Shaping an antibody against the urease accessory protein UreE

The target is UreE from a Gammaproteobacteria bacterium, a protein that helps supply nickel to urease. The site is a surface of strands with neighboring loops and helical residues.

Target sequence: MRIECFEKIDHVDGQPWTDTISLNFSDRSRSRGKAATAKGGELAWFLGRGESLHHGNALKDAQGCFYLVQAEPEPVSVVTADSVQLLMRVAYHLGNRHLSLQLLPDRLMFQPDHVLDDMVTGLGAQVTHDVVAFQPEHGAYHEHGHE

The starting antibody Fv, numbered sequentially along each chain: VH: QVQLQQSDAELVKPGASVKISCKASGYTAPALSSHWAKQKPEQGLEWIGYIDPYNGNTKYNEKFKGKATLTADKSSSTAYMQLNSLTSEDSAVYFCKRGLYEHWGQGTTLTVSS VL: DIQMTQSPASLSVSVGETVTITCRASENNSKDVAWYQQKQGKSPQLLVYAASILADGVPSRFSGSGSGTQYSLKINSLQSEDFGSYYCQHFRGFQFTFGGGTRLEIK

Predicted starting complex, target first:
Amino acid sequence: MRIECFEKIDHVDGQPWTDTISLNFSDRSRSRGKAATAKGGELAWFLGRGESLHHGNALKDAQGCFYLVQAEPEPVSVVTADSVQLLMRVAYHLGNRHLSLQLLPDRLMFQPDHVLDDMVTGLGAQVTHDVVAFQPEHGAYHEHGHE
Amino acid sequence: QVQLQQSDAELVKPGASVKISCKASGYTAPALSSHWAKQKPEQGLEWIGYIDPYNGNTKYNEKFKGKATLTADKSSSTAYMQLNSLTSEDSAVYFCKRGLYEHWGQGTTLTVSS
Amino acid sequence: DIQMTQSPASLSVSVGETVTITCRASENNSKDVAWYQQKQGKSPQLLVYAASILADGVPSRFSGSGSGTQYSLKINSLQSEDFGSYYCQHFRGFQFTFGGGTRLEIK
């Protein structure tokens, strides 16, 4: 039988969970979807329009069971630069393209795109690739009251 | 520009443990994931697992659970793989890789001999 | 549990010939496939990533293609330095699966 979840909980504060689902960023961005659980179940979620999932959230089914959402490691492009100013300039240009970015003290990360990789190196920064639990910045106007 | 230096070749007896190191230098030395692979003589590559340097989380190929333990020291940019309960089947060259594709260490040869 | 079936296992060819090596994934429709060259006694070196993107410094006689479950590496006009072993690798979730390898030898 398929597990159906209509409710998102921001975090499970000491509550036990029944199972977990591992979702990449694209899947977490959907308000509706389905995935296999770690224990082999099938889970579908149905949230309100514009809602999304984040690492550490939980989904709740009709029986009150919790299902932990985890960010699945996925390929990313990793940007570094020789100066903070250049790294900030790259972040500005990528942001202008409505690109989802993860910002860290020494690097930027985004979902791999060779055209964007070339733009970044053309600005004088460096690009390599990694696999991470990708957790980009939320938009300043997204999910009011969460940030 | 990223350079990965693995520890020297090891000759060990069955039942022992060994810890292989992989030190990174260069612009990406901070915080790329560390992957490990095994290659027996005249054979292909087999992925062992990886470690996320930010939170220490590991994932292993099921075949290596209990055999391999991955750790990392972010401050020294060094990743480690410990292999336990060694047998002759563990004799191989072991590679570290930083990030998804580009940066490989030179390999560490492990010989398990009685 | 994804398997990568690489073929052929070995190939004996002459300089100047064109070679195609294939990799078939047991499932998955993503282009998260890389190709590596490995010379005897050395580490793998990246040739192609994301199925078709040539890594920096790799000669244009190398090309990658494919989608779905079927991927290929093509080497046009083989040079003497191209002999060695070739591996595909596929990433999906926590599975970083190598193909069995192709040993490319001079005829």

All structures and binding outcomes here are computed from models, not measured. Each step is compared with the parent sequence, the best design up to that point.

Would heavy-chain L100E with light-chain F94N likely compromise the binder's hold? Yes, severely, and no reliable complex is predicted. In the parent, Leu100 nestles among the target's Pro75, His129, Asp130 and Val131 and forms a backbone hydrogen bond with His129, while Phe94 rests on target Pro73. Both mutations remove hydrophobic surface, and glutamate may also repel Asp130. The parent stays.

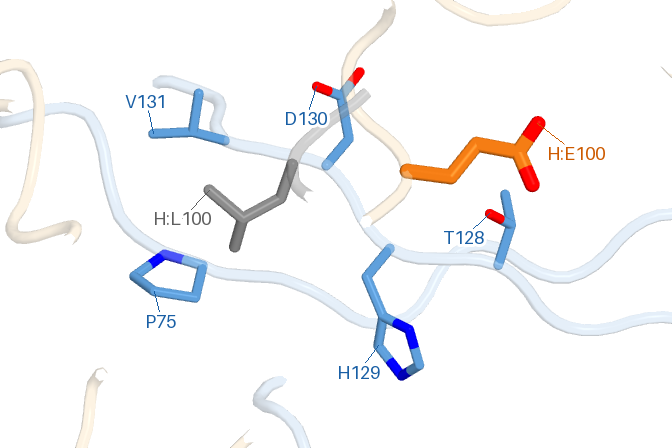
Heavy-chain L100E overlaid on the parent's pose near target Pro75, His129, Asp130 and Val131, with the old side chain gray, the new one orange and target residues blue. Each close-up shows one of several predicted models, with close polar atoms joined by dashes; the discussion ignores those that don't recur across predictions.

True or false: heavy-chain S33A/Y50L with light-chain F91L would favor binding. False; predicted binding falls sharply, leaving no trustworthy pose. Alanine lacks the hydroxyl that Ser33 offers target Asp130, and leucines replace the rings of Tyr50, against target Pro73, and Phe91, against Pro75 and Val131. Any of these losses could matter.

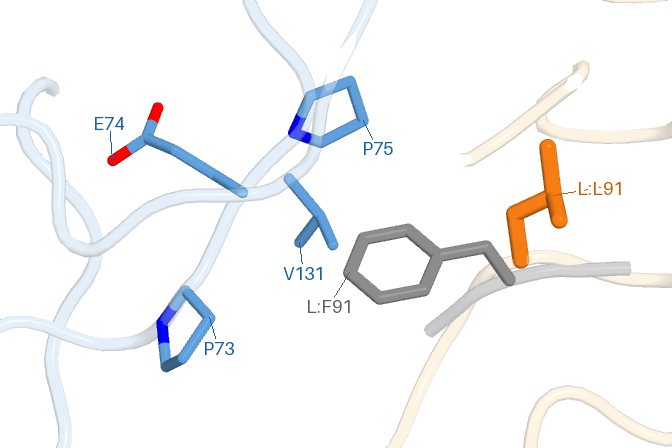
Light-chain F91L overlaid on the parent's pose near target Pro73, Pro75 and Val131.

Would heavy-chain Y50F/Y101L be expected to raise or lower binding? Lower it greatly, and the model again cannot place the binder with confidence. Position 50 loses only its hydroxyl, while position 101 loses the ring that lies against target His129. The pairing hides which matters more.

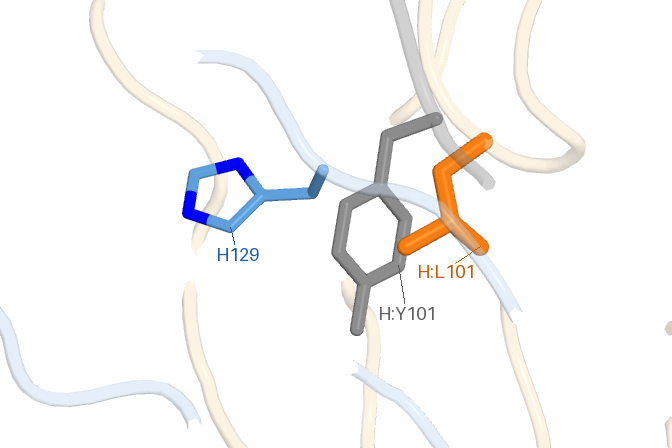
Heavy-chain Y101L beside target His129.

How would binding shift if the binder took on heavy-chain A31R/Y54E and light-chain I53V? It would probably strengthen greatly, and this becomes the parent sequence. Arg31 grazes target Arg107 and Asp130, where alanine had no steady contact. Glu54 only brushes Arg107, which tyrosine both packed against and hydrogen-bonded, and Val53 keeps the contact with target His114. An acid near Arg107 may improve the charge match, but such faint contacts do not explain so large a gain.

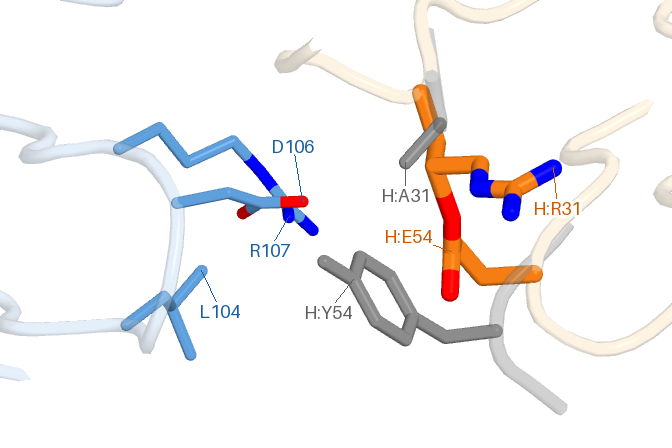
Heavy-chain Y54E and A31R near target Leu104, Asp106 and Arg107.

How is binding affected by heavy-chain N57D with light-chain D32F? Positively, the model predicts, so both mutations carry forward. Position 57 has no steady contact either way. Phe32, unlike the aspartate, reaches target Pro75 and Pro112, and light-chain Phe91 regains a contact with Val131 lost in the previous step. Aromatic rings pack well on prolines, making Phe32 the likelier contributor.

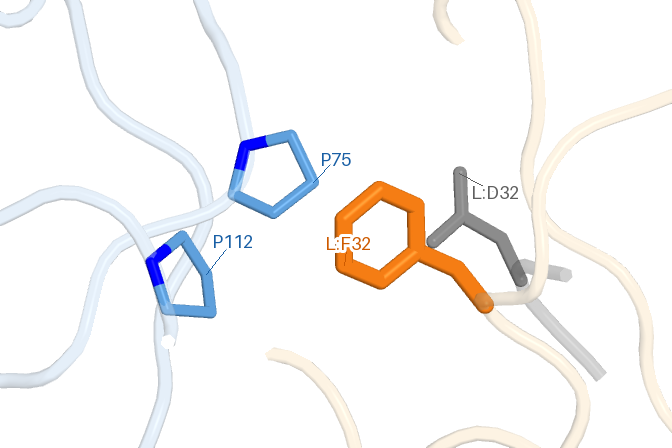
Light-chain D32F beside target Pro75 and Pro112.

Would heavy-chain T28H/R31W/L100T likely loosen the hold? Yes, by a wide margin. His28 loses threonine's contact with target Thr80. Trp31 spreads over Val78, Thr80, Arg107 and Thr128 but gives up the salt bridge Arg31 makes with Asp106 in this parent. Thr100 keeps the backbone bond to His129 and adds a bond to Asp130's backbone, yet no longer covers Pro75 or Val131. The new contacts apparently cannot repay the losses.

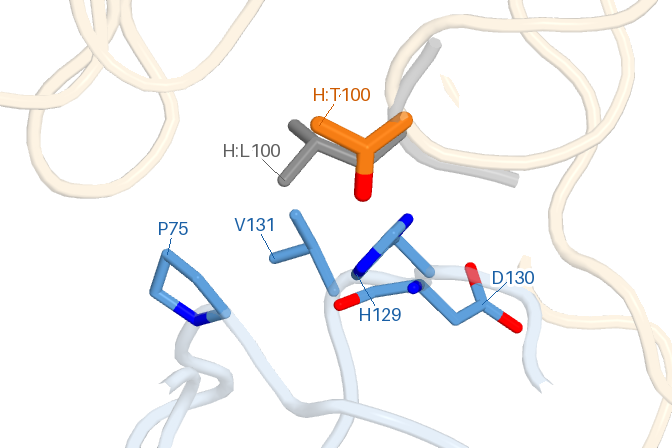
Heavy-chain L100T among target Pro75, His129, Asp130 and Val131.

True or false: light-chain F32G/Y49Q would favor binding. False; it is predicted to disfavor it. Glycine leaves both target prolines, 75 and 112, without their partner ring. At framework position 49, tyrosine lay against target His129, whereas glutamine only skims it and Asp117. Lost aromatic packing is a plausible cause.

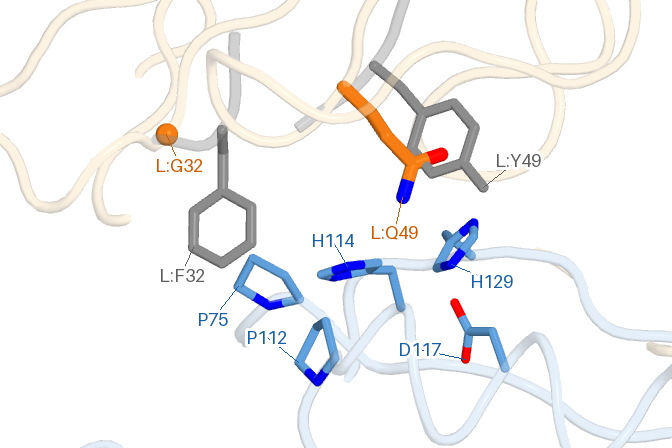
Light-chain Y49Q and F32G near target Pro75, Pro112, Asp117 and His129.

Should heavy-chain S33P/L100S raise or lower predicted binding? Lower it steeply, with no dependable pose remaining. Proline has neither a hydroxyl nor a backbone NH to offer target Asp130, and serine is probably too small and polar to cover Pro75 and Val131 as Leu100 does.

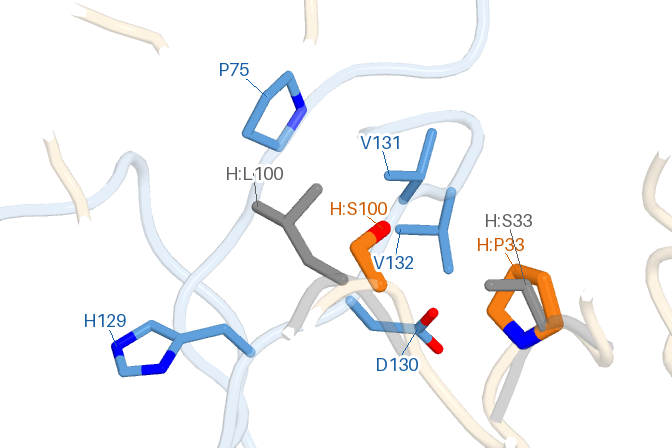
Heavy-chain L100S and S33P overlaid on the parent's pose near target Pro75, His129, Asp130 and Val131.

How would binding shift with heavy-chain L32A alone? It would likely weaken. Leucine packs against target Thr128 and Asp130, while alanine scarcely reaches Asp130. Heavy-chain Glu102 and His103 also lose their hydrogen bonds to Thr128, although Glu102 gains one to His129's backbone. Leucine's bulk seems to steady the contacts around it.

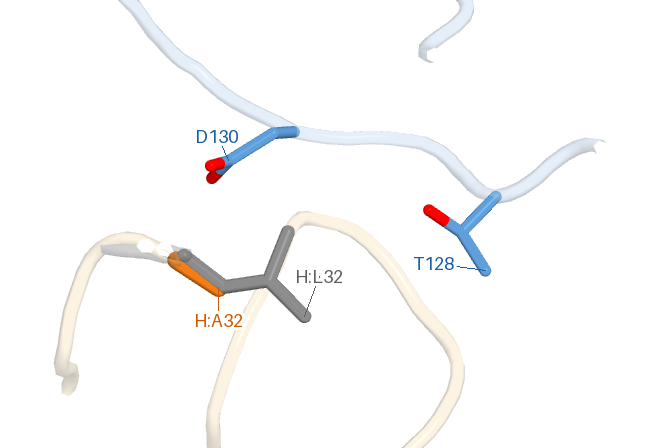
Heavy-chain L32A beside target Thr128 and Asp130.

What does heavy-chain T28N do to binding? It improves it in the prediction, giving a new parent sequence. Threonine leaned on target Thr80, whereas asparagine's amide hydrogen-bonds to the backbone of Ala81. Heavy-chain Pro30 now meets Val78 and Thr80, and heavy-chain Pro53 meets Val132, while Arg31 loses its Asp106 salt bridge and its Arg107 contact. The new bond and a resettled pose may share the benefit.

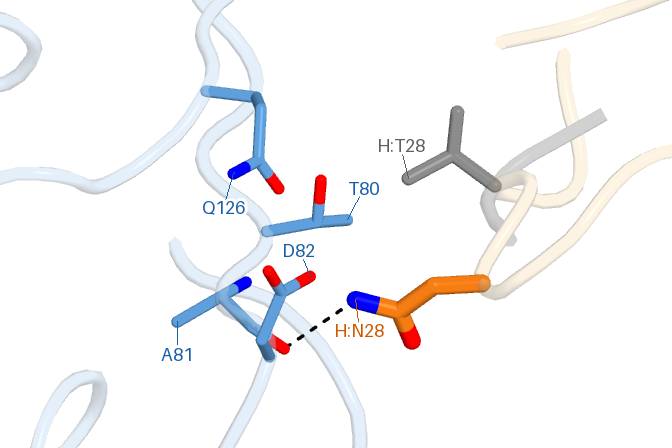
Heavy-chain T28N near target Thr80, Ala81 and Asp82, with the old binder overlaid on the new pose.

Would light-chain K31N/F91L likely compromise the hold? Yes, it probably would. Lys31 hydrogen-bonds to the backbone of target Pro112, a contact the shorter asparagine does not make. Leu91 hardly reaches Pro75 and loses Val131, both of which phenylalanine covered. The parent stays.

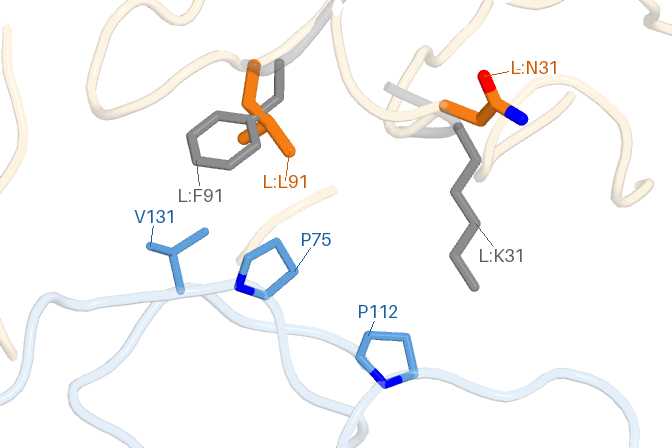
Light-chain F91L and K31N near target Pro75, Pro112 and Val131.

True or false: light-chain N29I/F91L would favor binding. False; a large drop is predicted. Position 29 has no steady target contact before or after, and Leu91 again just grazes Pro75. Heavy-chain Tyr50 also loses a hydrogen bond to the backbone of target Val131, and heavy-chain Pro53 leaves Val132. Ile29 may disturb its own loop, though the contacts do not settle why this pair fares so poorly.

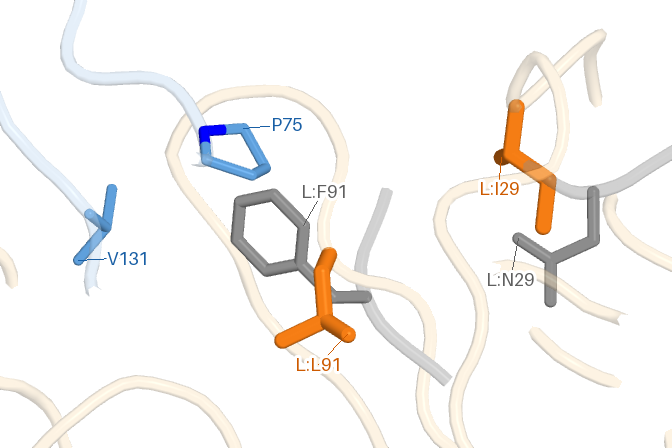
Light-chain F91L and N29I near target Pro75 and Val131.

Would light-chain S30Y/K31N be expected to raise or lower binding? Lower it, most likely. Tyr30, like the serine, finds no steady partner. The bond from position 31 to target Pro112 disappears again, and light-chain Phe32 slips off that proline too, suggesting that the lysine helps hold this loop in place.

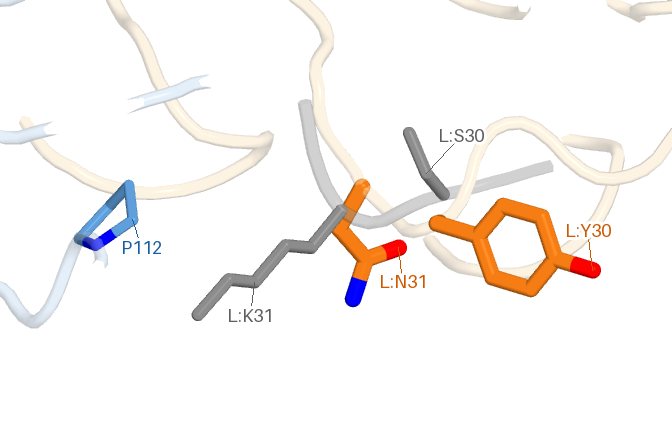
Light-chain K31N and S30Y near target Pro112.

How would binding shift with light-chain F32E/V53I? It would likely weaken. The restored isoleucine touches target His114 just as valine does, but Glu32 only brushes Pro75 and loses Pro112. Trading a ring for a charge beside two prolines is the likelier cause.

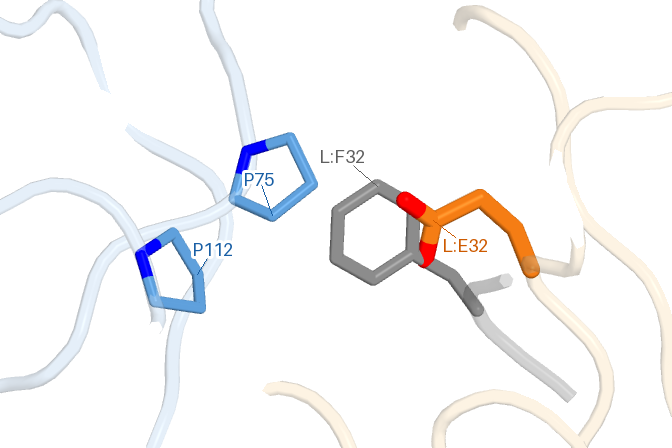
Light-chain F32E beside target Pro75 and Pro112.

The best design overall carries heavy-chain T28N/A31R/Y54E/N57D and light-chain D32F/I53V. Its interface is modeled with confidence, and it is predicted to bind far better than the start.

Final sequence: VH: QVQLQQSDAELVKPGASVKISCKASGYNAPRLSSHWAKQKPEQGLEWIGYIDPENGDTKYNEKFKGKATLTADKSSSTAYMQLNSLTSEDSAVYFCKRGLYEHWGQGTTLTVSS VL: DIQMTQSPASLSVSVGETVTITCRASENNSKFVAWYQQKQGKSPQLLVYAASVLADGVPSRFSGSGSGTQYSLKINSLQSEDFGSYYCQHFRGFQFTFGGGTRLEIK

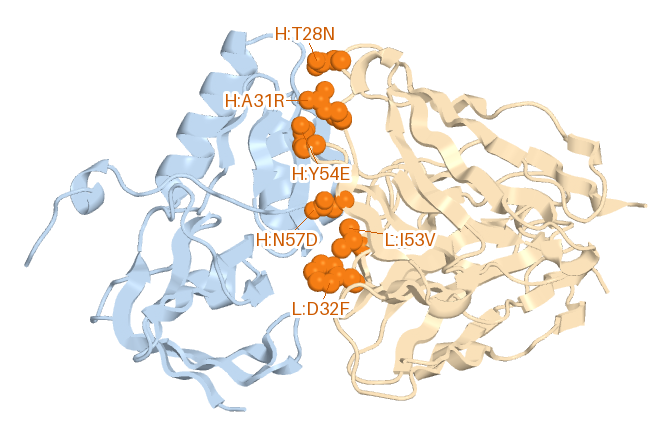
The final complex, with the target pale blue, the binder pale orange and side chains that differ from the start as orange spheres.

The predictions favor a binder centered on the target strand from Thr128 to Val132. On the heavy chain, that means hydrophobic Leu100 over Pro75 and Val131, Leu32 against Thr128, and Ser33 hydrogen-bonding to Asp130, with Glu102 and His103 bonding to Thr128. They also favor aromatic rings: light-chain Phe32, Phe91 and Phe94 on the target's prolines, and heavy-chain Tyr101 and light-chain Tyr49 against His129. Heavy-chain Tyr50 both packs on Val131 and bonds to its backbone.

At the edges, the favored partners are polar: heavy-chain Asn28 for the backbone of target Ala81, light-chain Lys31 for that of Pro112, and heavy-chain Glu54, which forms a salt bridge with Arg107 in the final model. The predictions argue against shrinking the hydrophobic side chains at the center, making them polar, replacing the rings or removing Ser33's hydroxyl. Only heavy-chain positions 28 and 32 are tested alone, so the other preferences are inferred from combined mutations and modeled contacts.